Shaping a minibinder against a trigger factor C-terminal domain-containing protein

A tyrosine, the only aromatic residue of the site, stands on a target helix among aliphatic and polar neighbours. The target is a bacterial trigger factor C-terminal domain-containing protein, or possibly one domain of it, and the binder is a 92-residue minibinder.

Target sequence: MTLELYVSTQLEEALTVQYERITDRKVRDTFVRRLEKQVETLLKDSLDWDLKEPTEAQLAYAVLVAKQLGIPLPSEARKSRFHAAMFLETYTPQVKKSMAPKEECAADTQAEVAQQLVMNRLNAQEE

Starting binder: SSEAELERILSYSPKELMEMFIRAIRSKDYEGAERFVDRAEGYYEEDPKGFVLFMSYLYDRMEEAQEREEDEEFAEAMTKYFMEIMDRAMNQ

Every structure and outcome here reflects a model's prediction of the interface rather than a measurement at the bench. Each step makes one or more swaps in the running best, initially the starting binder, and is compared with it. Swapped residues always belong to the binder, and target residues are marked as such.

Step 1. S56Y/Y59L/M83W/M86W alters helices 4 and 5. The starting binder cannot be placed reliably on the target, so the old contacts are unknown. Computed binding goes down. The variant's placement is also uncertain, leaving no structural explanation.

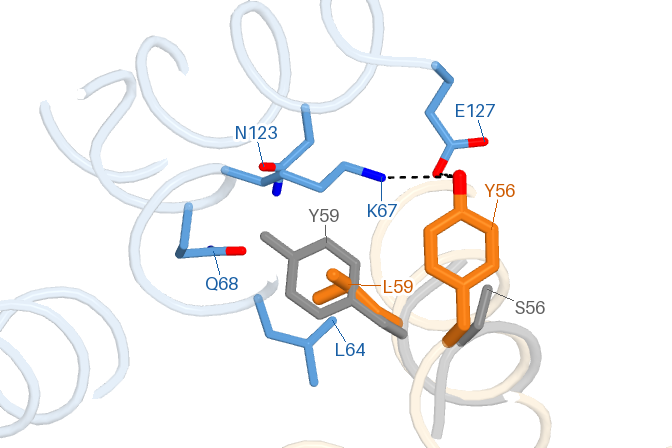
S56Y and Y59L near target L64, K67 and Q68, with old side chains gray, new ones orange and target residues blue. Dashes in these pictures mark polar contacts in a single prediction; the discussion ignores those that don't recur across predictions.

Step 2. M55W puts a large ring in place of a flexible helix 4 methionine, whose partners are likewise unknown. Predicted binding is reduced, again with no dependable structure to say why. The starting binder stays.

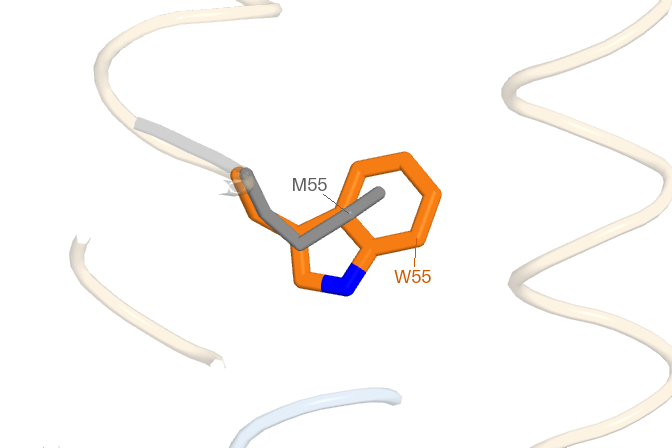
M55W, with no target residue near enough to draw.

Step 3. S11Q/D47A/K49A changes helix 1 and removes charges at loop position 47 and early in helix 4, all at positions without known contacts. Predicted affinity rises sharply, and this becomes the running best. The binder now has a defined pose, with A49 against target M99, while Q11 and A47 make no lasting contact. A small nonpolar side chain plausibly suits that methionine better than lysine does, but no swap can be credited alone.

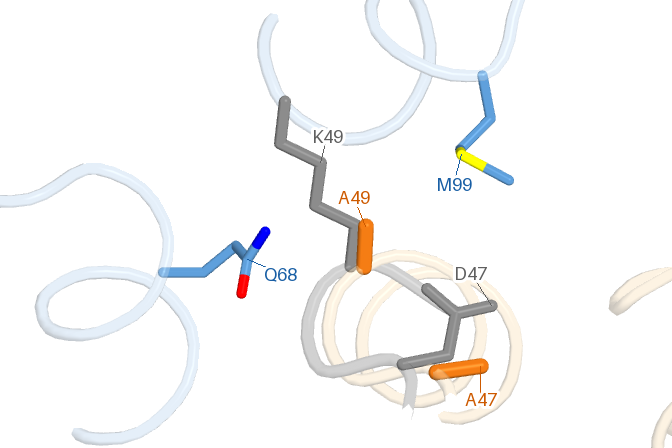
K49A and D47A with target Q68 and M99.

Step 4. S13N/M20F/M86Y/M90E replaces a loop serine with no stable partner, a helix 2 methionine grazing target V118, and two helix 5 methionines. M86 lies against target A60, Y61 and L64, and M90 against that same leucine. Predicted binding is essentially unchanged, and the swaps are not kept. E90 forms a salt bridge with target K67, but Y86 loses target Y61, and binder Y44 and V52 give up some packing. Gains and losses may cancel.

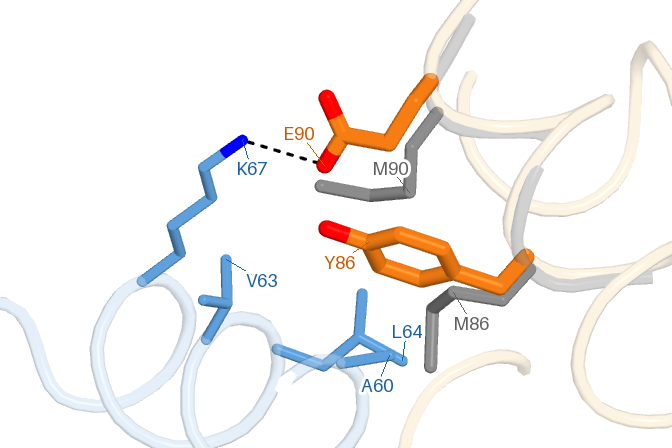
M86Y and M90E beside target A60, V63, L64 and K67.

Step 5. S56G removes a helix 4 side chain that rests on target Y61. The modelled interface improves, and the swap is carried forward. G56 only brushes the ring, but binder A47 now meets target E103, to which A49 and G50 make backbone hydrogen bonds. Although glycine usually destabilizes helices, extra room beside the tyrosine may let this one settle better.

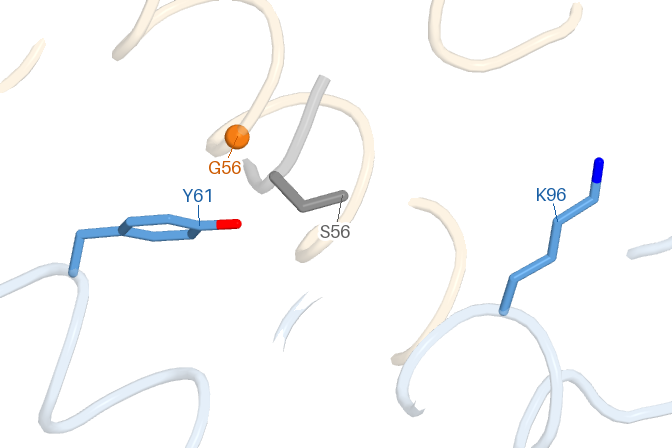
S56G with target Y61 and K96.

Step 6. M90L exchanges the helix 5 methionine touching target L64 for a branched side chain. Computed binding holds about level, so M90 stays. Leucine reaches the same partner, suggesting that either hydrophobic residue serves.

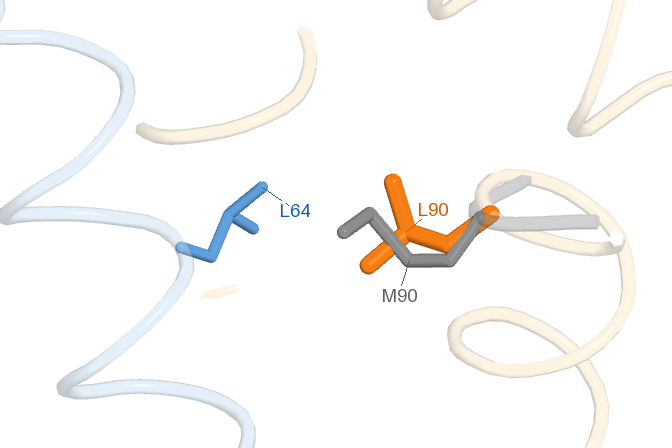
M90L next to target L64.

Step 7. A47K/A49G/M55S/M86I spans the interface. A47 touches target E103, A49 touches target M99, and both methionines cover target Y61 and L64, with M86 also reaching target A60. Predicted affinity falls. K47 has no stable partner, G49 and I86 make only light contact, and S55 loses target L64. Thinner hydrophobic packing is a likely cause, though the swaps cannot be separated.

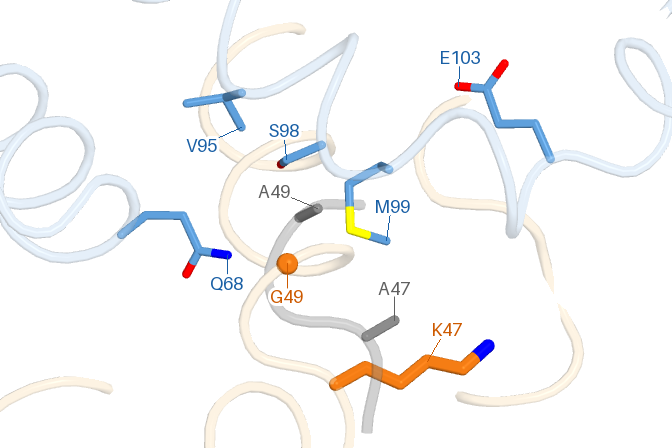
A49G and A47K with target Q68, M99 and E103.

Step 8. Y59W enlarges the helix 4 ring lying against target A57, Q58 and Y61. The modelled interface deteriorates badly. Tryptophan keeps those partners and adds target L88, but the binder moves, and its residues 47, 49 and 50 lose their hold on target E103. The local gain seems to cost more elsewhere.

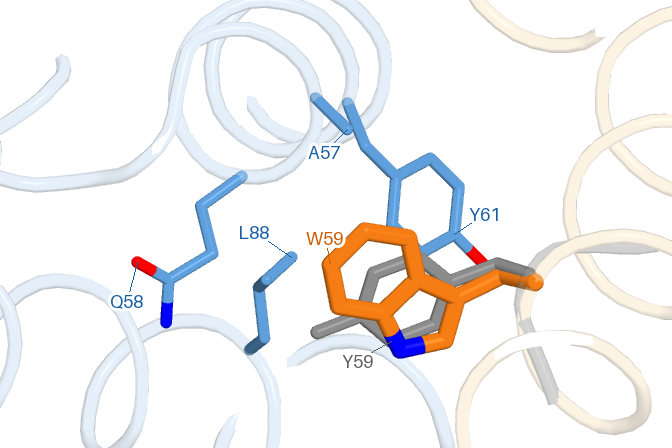
Y59W among target A57, Q58, Y61 and L88.

Step 9. M83V shortens the helix 5 side chain that sits on target E56 and A57. Computed binding goes down steeply. Valine retains both partners, yet binder A47 leaves target E103 and binder L53 leaves target V95. Keeping contact through a short, branched residue may pull the binder out of position.

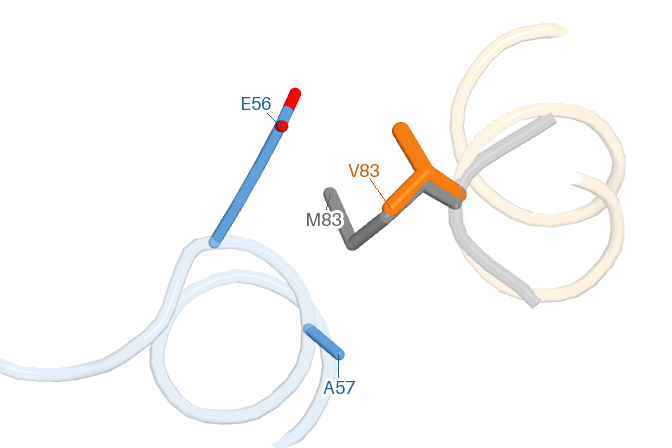
M83V beside target E56 and A57.

Step 10. F51L takes away a helix 4 ring that presses on target L64. Predicted binding is greatly reduced. Leucine finds no lasting contact, and the shifted binder loses its backbone hydrogen bonds to target E103. Phenylalanine's reach and broad face probably brace the pose.

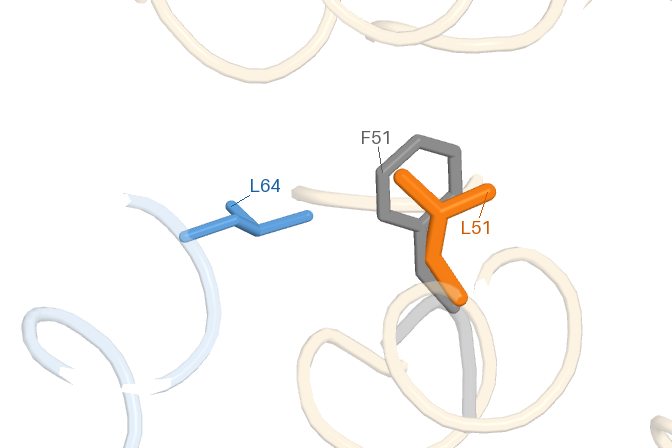
F51L with target L64.

Step 11. M83L puts leucine in place of the methionine on target E56 and A57. Predicted affinity falls. Those local contacts survive, but binder A47 and G50 disengage from target E103. Together with valine, this suggests that methionine's unbranched length matters beyond its hydrophobicity.

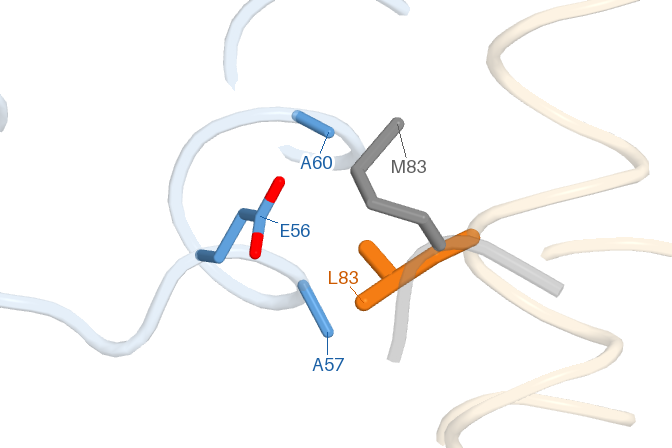
M83L near target E56, A57 and A60.

Step 12. S13P/E46Q/A47P/L53K brings prolines into two loops and alters charges on helices 3 and 4. S13 has no regular partner, E46 skims target K102 and E103, A47 meets target E103, and L53 lies on target V95 and K96. Computed binding drops sharply, and the binder can no longer be placed reliably. Proline may distort the loops, or lysine may suit a valine and another lysine poorly, but neither idea is tested alone.

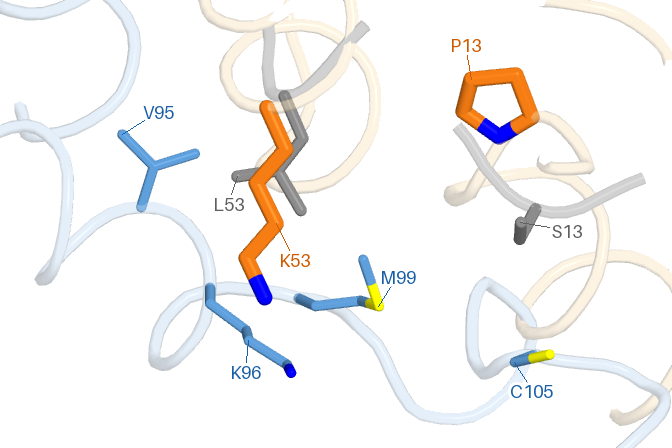
L53K and S13P with target V95, K96, M99 and C105.

Step 13. P48N/L53M/M55V/M90E changes helices 4 and 5. P48 lightly touches target Q68 and E103, L53 rests on target V95 and K96, M55 on target Y61 and L64, and M90 on target L64. The modelled interface deteriorates, leaving the step 5 design as the running best. M53 adds target M99 and V55 keeps its partners, while E90 makes no salt bridge this time. Loss of the packing and backbone bonds at target E103 may account for the result.

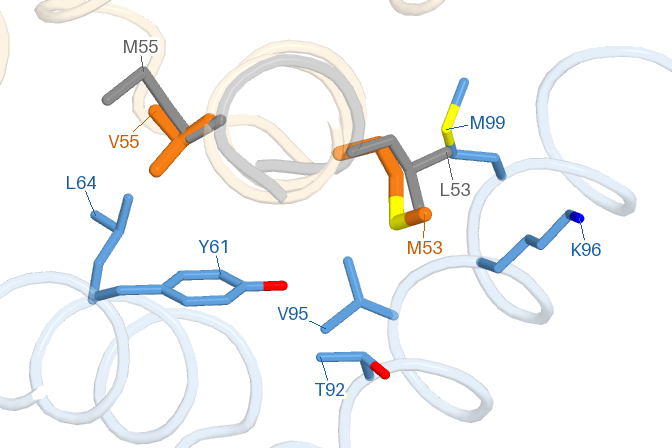
L53M and M55V with target Y61, L64, V95, K96 and M99.

Step 14. F21L/G50R/I85M/M90L involves helices 2, 4 and 5. F21 and I85 have no persistent target contact, G50 bonds through its backbone to target E103, and M90 touches target L64. Predicted binding is improved, and all four swaps are kept. R50 preserves that bond, lies along target E103 and also hydrogen-bonds to its backbone. Binder L6 and L10 now reach target K102 and E103, respectively. Arginine is a plausible contributor, since L21 and M85 lack stable contacts and L90 makes only glancing ones, but its effect is not isolated.

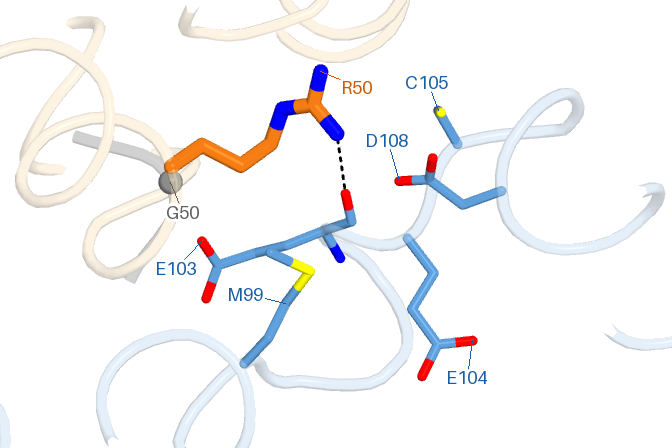
G50R with target M99, E103, E104, C105 and D108.

Step 15. A47L enlarges the loop alanine next to target E103. Predicted affinity falls a long way. Leucine still touches that glutamate, but the pose moves and binder L6, L10 and P48 lose packing around target K102 and E103. The added bulk probably wedges this region apart.

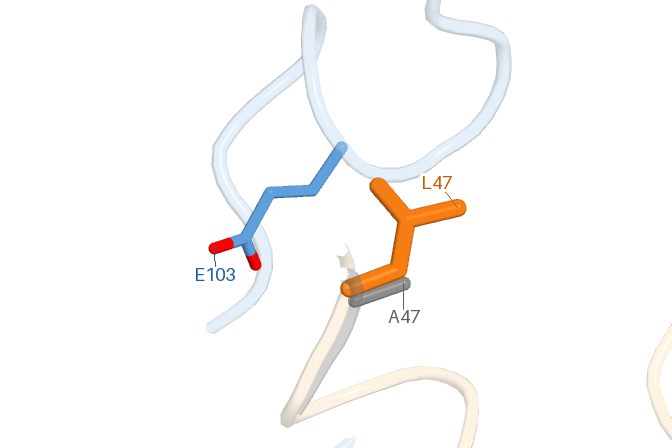
A47L beside target E103.

Step 16. P48F replaces the proline that begins helix 4 and leans on target E103. Computed binding goes down heavily. No trustworthy pose remains, so contacts cannot explain it. Proline often suits a helix's first turn and may set the local shape here.

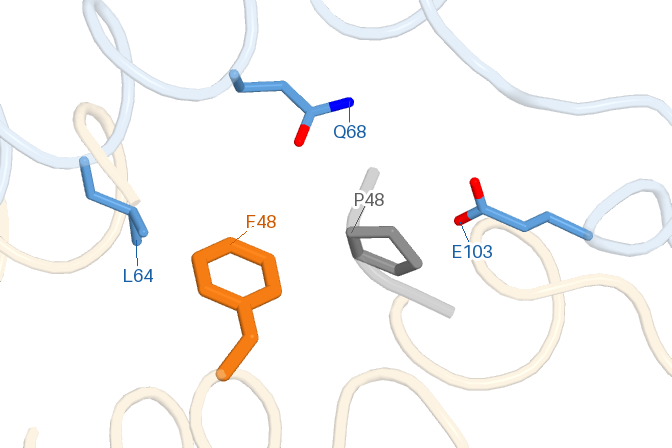
P48F with target L64, Q68 and E103.

Step 17. L10E/E46W/F82W affects helices 1, 3 and 5. L10 contacts target E103 and C105, E46 grazes target K102 and E103, and F82 sits against target A57 and Y61. Predicted binding is reduced. W82 keeps the same partners, and W46 gains packing and a backbone hydrogen bond at target K102, which binder L6 leaves. E10 merely brushes target C105. Repulsion between E10 and target E103 is one possible cause.

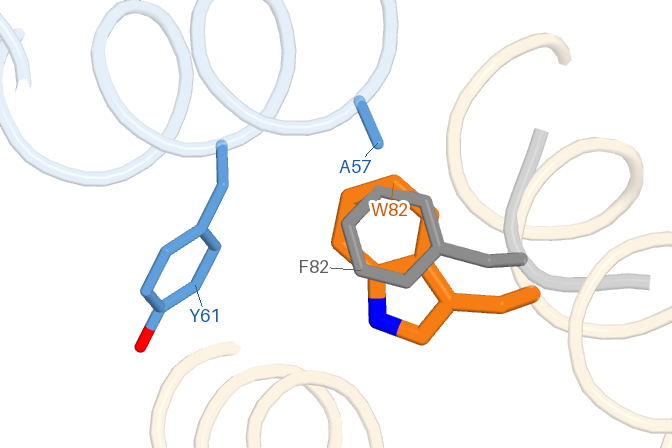
F82W next to target A57 and Y61.

Step 18. A49E puts a charge on the helix 4 position that nestles against target M99 and bonds through its backbone to target E103. The modelled interface deteriorates severely. E49 only skims target Q68, S98 and M99, the backbone bond disappears, and binder L6, L10 and A47 lose packing. Glutamate is probably too large and polar for this spot.

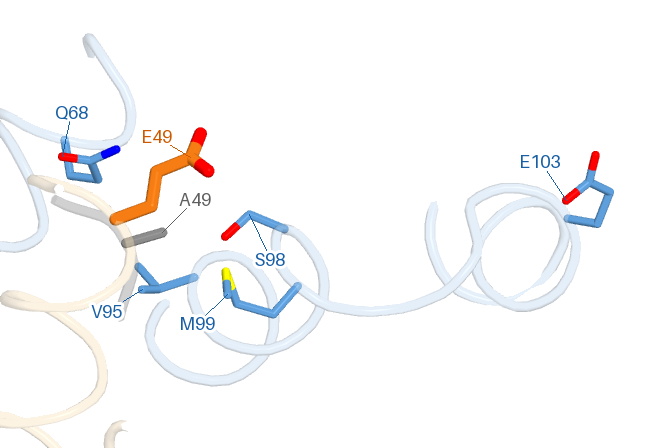
A49E among target Q68, V95, S98, M99 and E103.

The best design overall comes from step 14 and carries S11Q/F21L/D47A/K49A/G50R/S56G/I85M/M90L. Its interface is modelled with confidence, and its predicted binding is far better than that of the starting binder.

Final binder: SSEAELERILQYSPKELMEMLIRAIRSKDYEGAERFVDRAEGYYEEAPARFVLFMGYLYDRMEEAQEREEDEEFAEAMTKYFMEMMDRALNQ

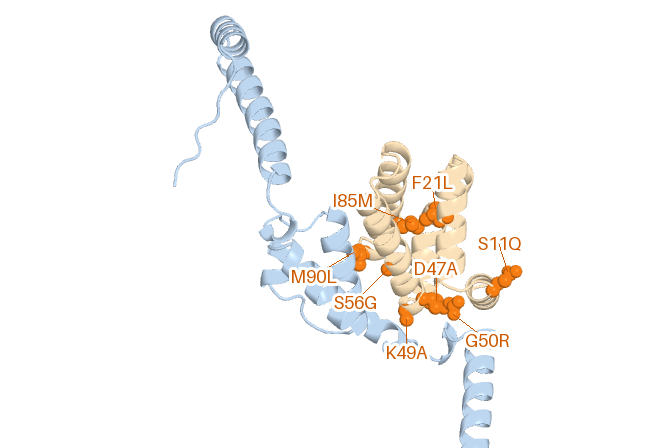
The final complex, with the target pale blue, the binder pale orange and side chains that differ from the start as orange spheres.

The predictions favor a binder that holds two regions of this target at once. The first is the target helix bearing A57, A60, Y61 and L64, covered by aromatic and aliphatic side chains at binder Y44, F51, V52, M55, Y59, F82, M83 and M86. Binder L53 extends this surface to target V95 and K96. Single swaps support phenylalanine over leucine at 51, glycine over serine at 56, tyrosine over tryptophan at 59, and methionine over valine or leucine at 83. Position 90 accepts methionine or leucine.

The second region runs from target M99 to C105 and centres on E103. Here the predictions favor compact binder residues, A47, P48 and A49, with backbone hydrogen bonds from the start of helix 4. R50, L6 and L10 add contacts in the best design, though their separate worth is untested. The predictions argue against bulk at 47 or 48, charge at 49, and swaps that keep or add a local contact while drawing the binder away from target E103.